# Reading binder mutations against a DUF1801 protein

This site poses a problem of mixed chemistry. Methionine, tryptophan and tyrosine offer greasy surfaces to cover, while nearby arginine, lysine and glutamate need polar partners or water. A binder has to satisfy both within a small area.

The target is a DUF1801 domain-containing protein from Gemmatimonas sp.

Target sequence: MIITSRIEVRMAEPKTQPTTESLTSYLSRIDDPARRADCAAIAEIMTKVTKKPAVIWGTAIVGFDTYKMEYANGKTGDWPVLAFAARKNDVTLYLSKTVMDEEDLAATLGKAKQEGGCLHIKKLTDVNLKALQQLCARTAKGKEA

Starting binder, a 63-residue miniprotein: SLRKEVVNEIRRLAKENGDPSLLEYEEIVLENGSEKSLKKLKSIASSKYPPLYSRVEQVIEKL

Modelled complex:
């Protein structure tokens, strides 16, 4: 047996990057019709706020616009200004911790759960859509170069 | 595997973006990290590391 011929099993996964998948294709992968409709509505809000079309990043992320996100060492990488991901039991929105910590919007948002810069929504009908659009708009404003 | 994807993202962030503190979570993820441990990593990633957050969520969904 030739052990020295063993192929190194390094799974250097690519960075999450823009793809050519359409929003329609992405939405068709969502089995729950209610979540599919909620994701379509969130996409409409994020399109309106950014004035940019949806771009699918990797397999899971629907992104809108792009900015240079700073890492701990001051280097940057591309990331969408606004984004969401459909999950099994909810939808994750990628927003801003600073914006969501503002008490006036958090108090009026409705039934959603914040974790850092991320917001989890189970049903869009449980959320104040005007407040959500304002969170999206403030997030996008904070990421302008 | 999805766990390997998380480890690769941790290594990328530590090496390419200068945050070596993330390496402490590598072994937890590889060595059969529990849902609780993965949720802790998710929380850590939630403000500064959206790509890592997304990959950790994918791992949790498969548990």

All structures and binding effects here are computed, and none has been checked by experiment. Every variant is made by mutating the running best, initially the starting binder, and is compared with it.

## Glu61→Asp

Q: Binder Glu61, in helix 4, rests on target Arg87 and hydrogen-bonds to the backbone of target Lys88. Before Glu61→Asp goes on the order sheet, is it predicted to hurt binding?

A: No, it is predicted to help, and this variant becomes the running best. Asp61 keeps the hydrogen bond, packs on Lys88 and forms a salt bridge with Arg87. The shorter acid probably places its charge better, although binder Glu16 and Asn17 lose backbone hydrogen bonds to target Asn73.

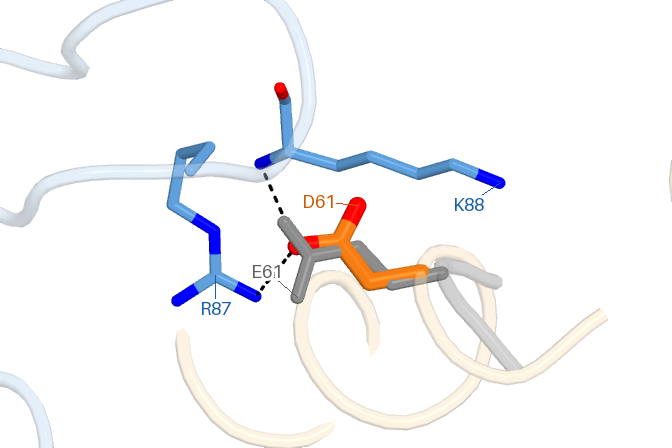
Glu61→Asp beside target Arg87 and Lys88, with the old side chain gray, the new one orange and target residues blue. Throughout, dashed lines are the polar contacts of just the one model drawn; some don't hold up in repeat predictions, and the text doesn't count them.

## Ser54→Gly

Q: Binder Ser54, in helix 4, lies against target Ile61. What would you expect from Ser54→Gly?

A: Expect much weaker binding, with no reliable bound structure. Glycine gives up the side chain and can loosen a helix, either of which may matter in this particular design.

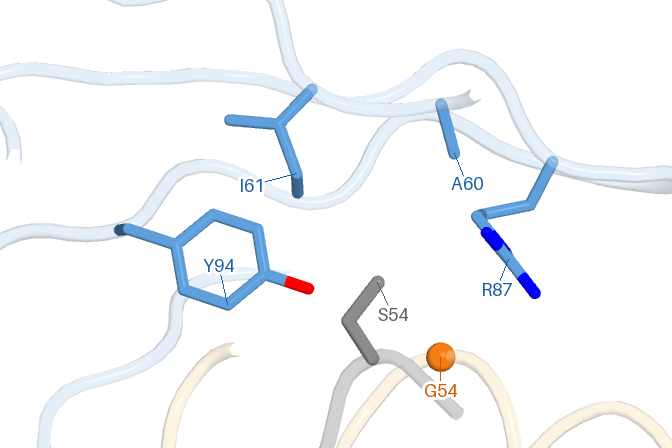
Ser54→Gly near target Ile61 and Arg87, overlaid on the earlier design's pose.

## Arg12→Gln and Ser54→Gly

Q: Binder Arg12, in helix 1, touches target Lys15, while Ser54 meets target Ile61. With Arg12→Gln and Ser54→Gly, is binding predicted to be tighter than in the running best?

A: No, far less tight, and the modeled placement is uncertain. Gly54 alone already does this, so we learn only that Gln12 does not rescue it.

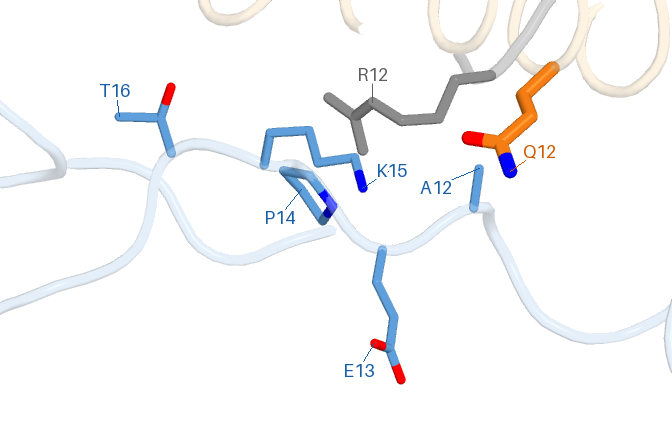
Arg12→Gln beside target Pro14 and Lys15.

## Lys48→Arg

Q: Binder Lys48, in a loop, only grazes target Tyr71. Does Lys48→Arg make the modeled binder stickier?

A: No, it is predicted to be far less sticky, with no dependable docking. The charge is unchanged and the old contact is marginal, so the contacts do not explain this.

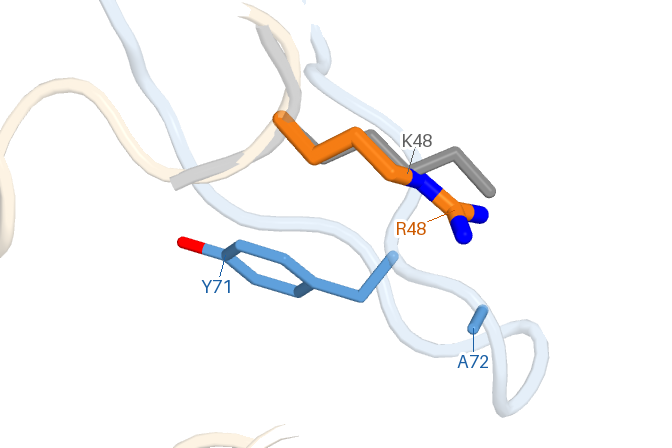
Lys48→Arg near target Tyr71 and Ala72.

## Glu16→Phe and Tyr53→Gln

Q: Binder Glu16, in helix 1, forms a salt bridge with target Lys15. Binder Tyr53, in helix 4, packs on target Tyr94, Glu115 and Cys118 and hydrogen-bonds to Glu115 and His120. Do Glu16→Phe and Tyr53→Gln reduce predicted affinity?

A: Yes, they reduce it greatly, leaving no trustworthy complex. Phenylalanine cannot pair with a charge, and glutamine lacks tyrosine's broad ring. Either loss could be responsible.

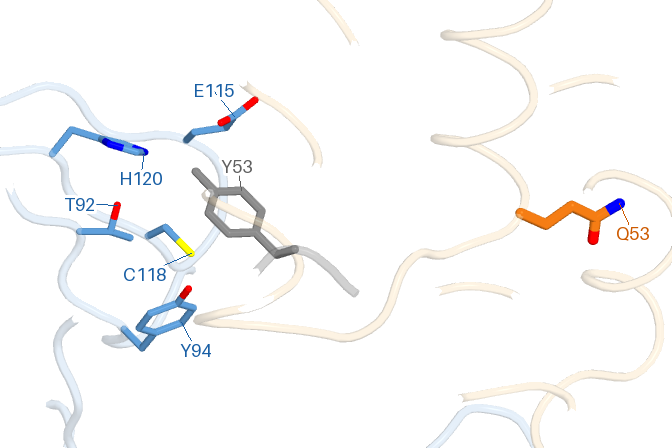
Tyr53→Gln among target Tyr94, Glu115 and His120, overlaid on the earlier design's pose.

## Lys42→Leu

Q: Binder Lys42, in helix 3, makes a salt bridge with target Glu115. Would the Lys42→Leu variant be expected to bind less well than the running best?

A: Yes, much less well by prediction, and its position on the target is unresolved. Leucine probably leaves the acid without a needed positive partner.

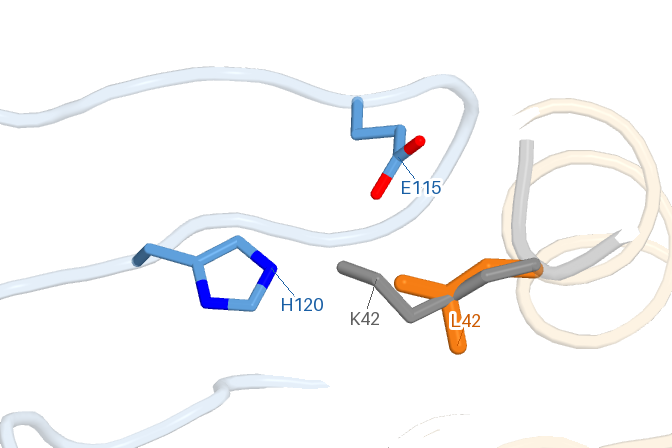
Lys42→Leu near target Glu115 and His120, overlaid on the earlier design's pose.

## Gln58→Lys

Q: Binder Gln58, in helix 4, hydrogen-bonds to target Thr59 and touches target Ala60. Before ordering Gln58→Lys, should we expect it to hurt binding?

A: Yes, predicted binding suffers badly, and no convincing complex emerges. Lysine brings positive charge close to target Arg87, so repulsion is a plausible cause.

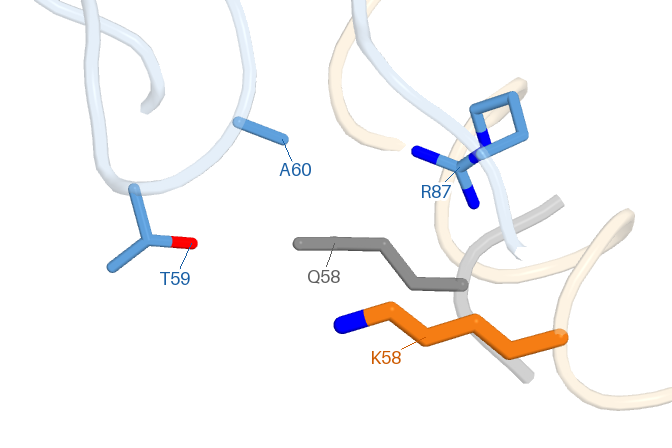
Gln58→Lys near target Thr59, Ala60 and Arg87, overlaid on the earlier design's pose.

## Pro50→Asp and Glu57→Arg

Q: In binder helix 4, Pro50 nestles against target Met69, Trp79 and Tyr94. Binder Glu57 forms a salt bridge with target Arg87 and a hydrogen bond with target Thr92. What would you expect from Pro50→Asp with Glu57→Arg?

A: Expect far weaker binding, without a reliable pose. One mutation puts charge on a greasy patch and the other sets arginine against arginine. Both look costly, but their effects cannot be separated.

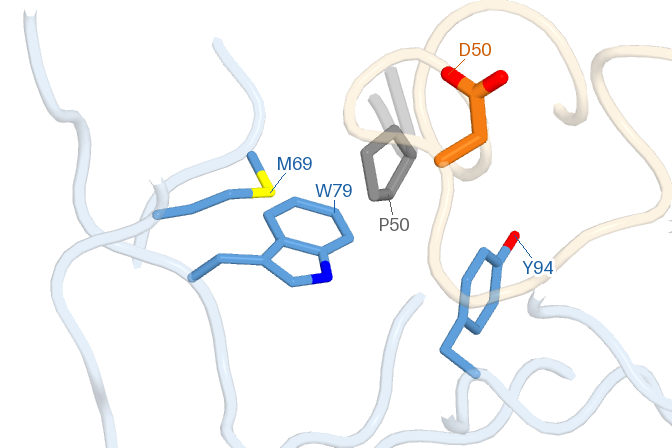
Pro50→Asp against target Met69, Trp79 and Tyr94, overlaid on the earlier design's pose.

## Glu16→Leu and Tyr53→Glu

Q: Binder Glu16 pairs with target Lys15, and binder Tyr53 spans target Tyr94, Glu115, Cys118 and His120. Is the variant with Glu16→Leu and Tyr53→Glu predicted to bind more tightly?

A: No, far less tightly, and its docking is doubtful. A salt bridge and a ring are again removed together, and Glu53 may also repel target Glu115.

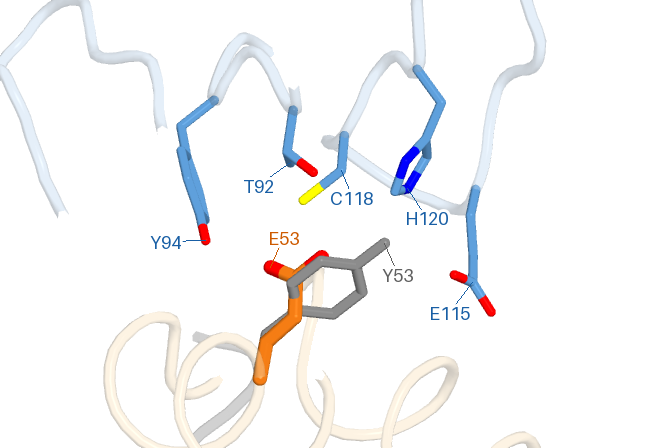
Tyr53→Glu among target Tyr94, Glu115 and His120, overlaid on the earlier design's pose.

## Ser54→Glu

Q: Binder Ser54 holds a small side chain against target Ile61. Does Ser54→Glu make the modeled binder stickier?

A: No, it is predicted to be much less sticky, with no settled placement. Although target Arg87 is nearby, a long, charged side chain may fit poorly beside isoleucine.

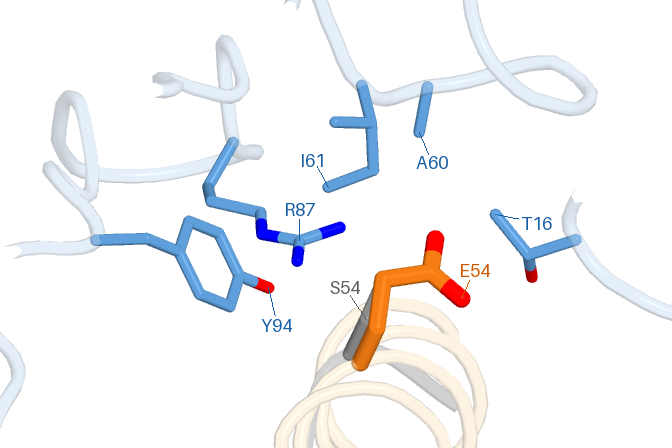
Ser54→Glu near target Ile61, Arg87 and Tyr94.

## Tyr49→Phe and Pro50→Glu

Q: Binder Tyr49, in a loop, leans on target Tyr71, and binder Pro50 covers target Met69, Trp79 and Tyr94. Do Tyr49→Phe and Pro50→Glu reduce predicted affinity?

A: Yes, sharply, and the bound arrangement becomes uncertain. Phenylalanine keeps the ring, making the acid on the greasy patch the likelier cause, though neither mutation is tried alone.

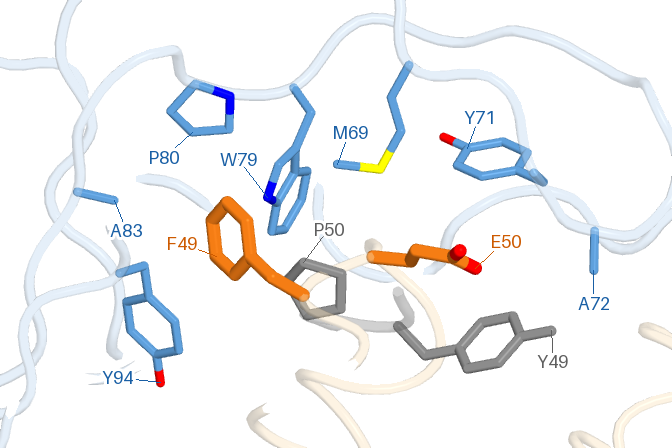
Tyr49→Phe and Pro50→Glu near target Met69, Tyr71, Trp79 and Tyr94.

## Lys42→His and Ser54→Ala

Q: Binder Lys42 pairs with target Glu115, and binder Ser54 touches target Ile61. With Lys42→His and Ser54→Ala, would the variant be predicted to bind less well?

A: Yes, far less well, with no credible pose. Histidine is shorter than lysine and mostly neutral, so it probably cannot sustain the salt bridge. Losing serine's hydroxyl may also contribute.

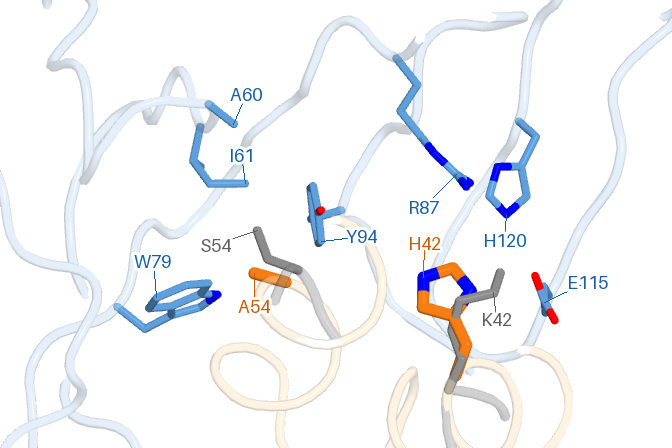
Lys42→His and Ser54→Ala with target Ile61, Arg87 and Glu115.

## Ser54→Asp and Asp61→Thr

Q: Binder Ser54 meets target Ile61, while binder Asp61 engages target Arg87 and Lys88. Before Ser54→Asp and Asp61→Thr go on the order sheet, are they predicted to hurt binding?

A: Yes, predicted binding suffers, though less severely than with the other Ser54 variants so far. The pose is again unreliable. Threonine cannot form the Arg87 salt bridge, and Asp54 brings charge beside isoleucine, so either may be at fault.

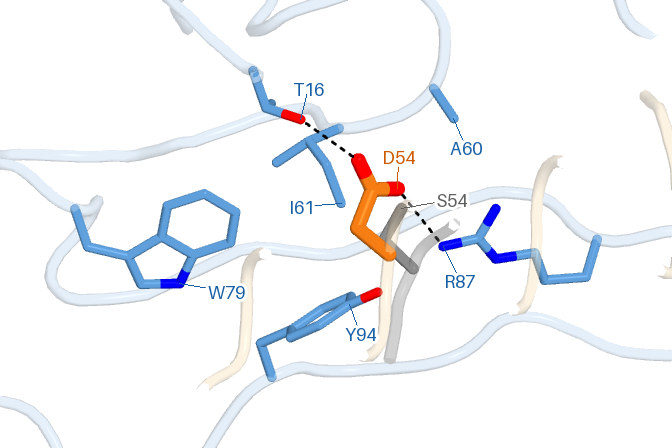
Ser54→Asp near target Ile61, Arg87 and Tyr94.

## Arg12→Phe and Gln58→Asp

Q: Binder Arg12 touches target Lys15, and binder Gln58 contacts target Thr59 and Ala60. What would you expect from Arg12→Phe with Gln58→Asp?

A: Expect much stronger binding. Both mutations join Asp61 in the new running best. Phe12 spreads over target Ala12, Glu13, Pro14 and Tyr71, while Asp58 forms a salt bridge with target Arg87. Elsewhere, binder Glu9 reaches target Lys15, binder Arg55 hydrogen-bonds to target Thr16, and binder Glu16 regains its backbone bond to target Asn73.

The ring probably packs better than an arginine beside a lysine, and the acid complements Arg87, consistent with the poor prediction for Lys58. Neither mutation can take sole credit.

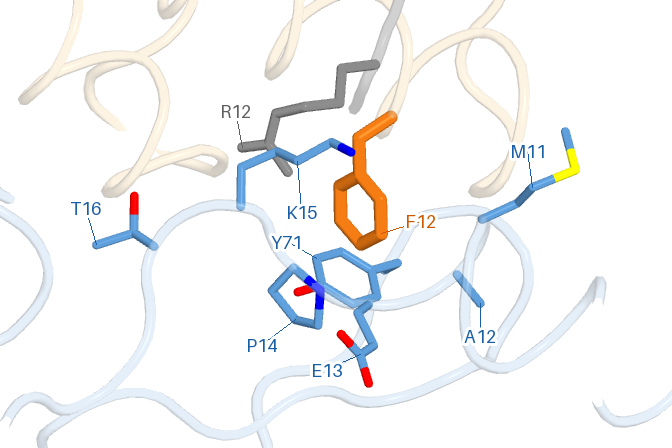
Arg12→Phe beside target Ala12, Glu13, Pro14 and Tyr71.

## Arg55→Leu

Q: Binder Arg55, in helix 4, hydrogen-bonds to target Thr16. Is the Arg55→Leu variant predicted to bind more tightly than the running best?

A: No, about as tightly, so Arg55 stays. Leucine hardly reaches Thr16, and binder Glu9 loses contact with target Lys15. Both interactions appear dispensable here.

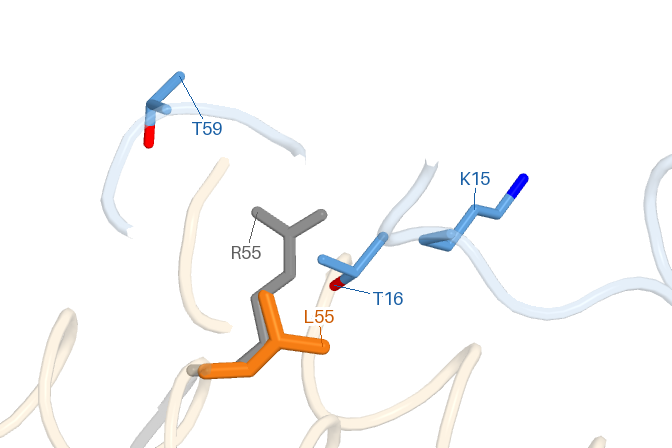
Arg55→Leu near target Lys15, Thr16 and Thr59.

## Gly18→Thr and Pro51→Ser

Q: Binder Gly18, in a loop, brushes target Ala72 and Asn73. Binder Pro51, in helix 4, packs on target Met69 and Trp79. Do Gly18→Thr and Pro51→Ser make the modeled binder stickier?

A: No, it is predicted to be about equally sticky, and neither mutation is kept. Thr18 only skims Ala72. Ser51 retains Trp79 and trades Met69 for a hydrogen bond to target Thr16, perhaps an even exchange. Binder Lys15 also gains contact with target Met11, while binder Glu9 leaves target Lys15.

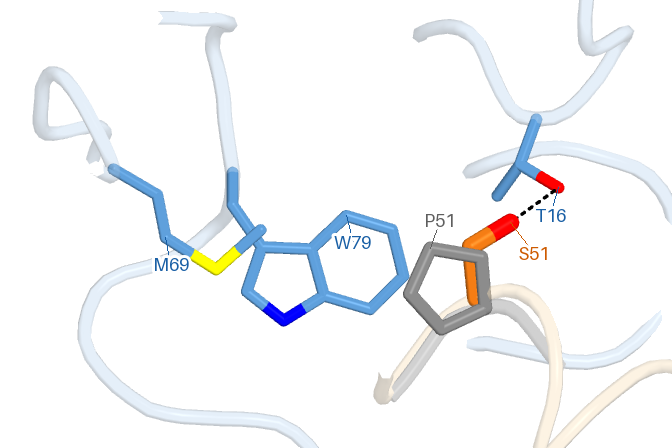
Pro51→Ser near target Thr16, Met69 and Trp79.

## Glu57→Tyr and Asp61→Asn

Q: Binder Glu57 and Asp61 both form salt bridges with target Arg87, and they hydrogen-bond to target Thr92 and the Lys88 backbone, respectively. Do Glu57→Tyr and Asp61→Asn reduce predicted affinity?

A: Yes, they reduce it greatly. Tyr57 packs on target Arg87 and His120, but Asn61 makes no lasting contact. Binder Pro51 loses target Met69, and binder Ser54 loses target Ile61 and a backbone bond to Arg87. Ring packing apparently cannot replace the paired charges.

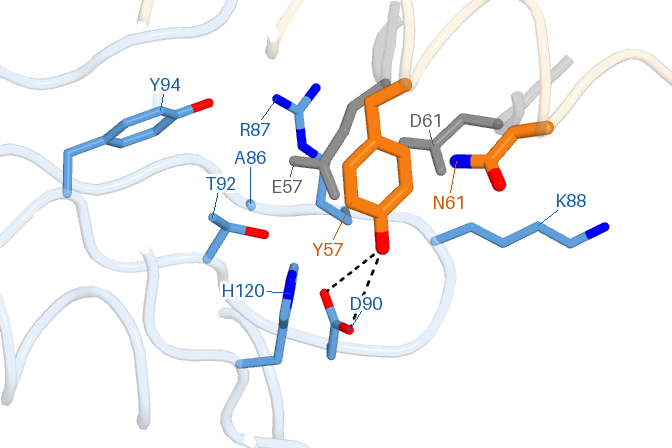
Glu57→Tyr and Asp61→Asn around target Arg87, Lys88, Thr92 and His120.

## Pro50→Leu and Pro51→Trp

Q: Binder Pro50 and Pro51 share target Met69 and Trp79, and Pro50 also meets target Tyr94. With Pro50→Leu and Pro51→Trp, would the variant be predicted to bind less well?

A: Yes, much less well. Trp51 adds target Pro14 to its contacts, but Leu50 keeps only Trp79. Binder Ser54 and Glu57 now reach Tyr94, while binder Arg55 loses target Thr16. The bulkier pair probably shifts the helix, suggesting that shape matters as well as greasiness.

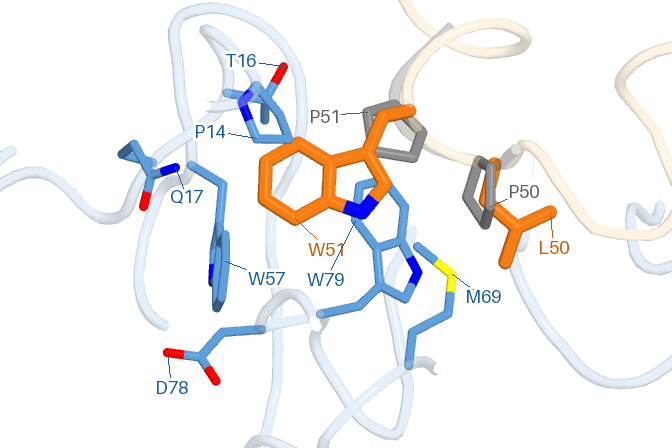
Pro50→Leu and Pro51→Trp near target Pro14, Met69 and Trp79.

## Pro51→Gln and Ser54→Gly

Q: Binder Pro51 rests on target Met69 and Trp79. Binder Ser54 touches target Ile61 and now hydrogen-bonds to target Arg87 through both side chain and backbone. Before ordering Pro51→Gln with Ser54→Gly, should we expect them to hurt binding?

A: No, they are predicted to help, and both enter the running best. Gln51 keeps Trp79, Gly54 keeps the backbone bond to Arg87, and binder Glu9 gains a hydrogen bond to target Thr16. These contacts do not fully explain the gain. Gly54 is very costly in the earlier design, so its effect seems to depend on its company, here Gln51, Phe12 and Asp58.

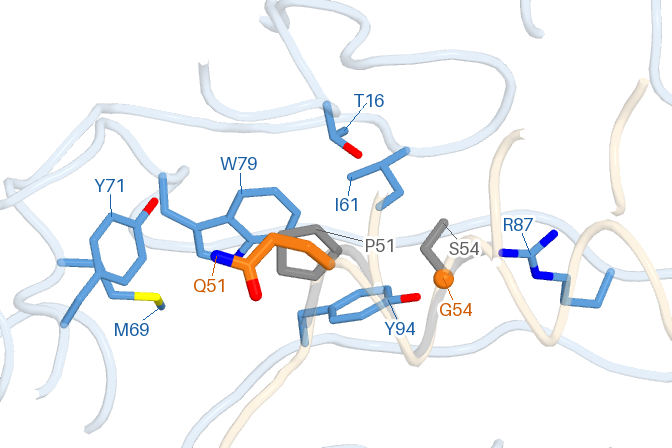
Pro51→Gln and Ser54→Gly near target Ile61, Met69, Trp79 and Arg87.

## The resulting design

The best design overall carries Arg12→Phe, Pro51→Gln, Ser54→Gly, Gln58→Asp and Glu61→Asp. It is predicted to bind far better than the starting binder, and its interface is modeled with confidence.

Final sequence: SLRKEVVNEIRFLAKENGDPSLLEYEEIVLENGSEKSLKKLKSIASSKYPQLYGRVEDVIDKL

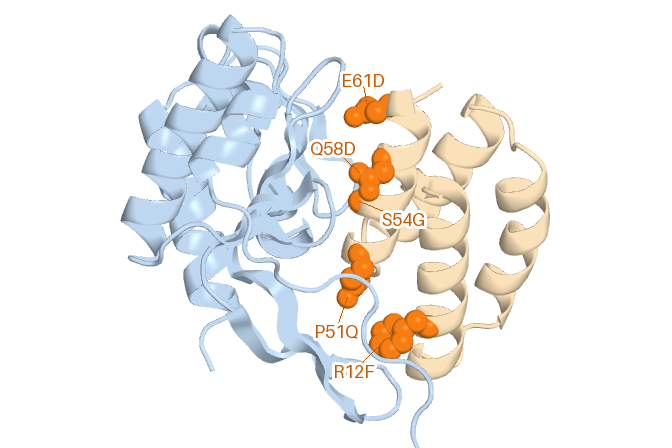
The whole final complex, with the target pale blue, the binder pale orange and side chains that differ from the start as orange spheres.

## What this target wants from a binder

The predictions favor acids at binder positions 57, 58 and 61, gathered around target Arg87, with the shorter aspartate preferred over glutamate at 61. They also favor lysine at binder position 42, opposite target Glu115.

For packing, they favor a compact proline at binder position 50, against target Met69, Trp79 and Tyr94, and a tyrosine at 53, whose hydroxyl can bond to target Glu115 and His120. In helix 1, binder Phe12 covers target Pro14 and Tyr71, while binder Glu16 hydrogen-bonds to target Asn73. Support for most of these choices comes from paired mutations.

Binder position 55 tolerates leucine, and 51 accepts serine or glutamine in the combinations tried. Position 54 appears to want a small residue, with glycine favored only in the final setting.

The predictions argue against positive charge facing target Arg87, removing the binder's acids there, acids at binder positions 50, 53 or 54, and bulky residues at 50 and 51 together. Even the mild-looking Lys48→Arg is strongly disfavored, so chemical similarity alone is no guarantee.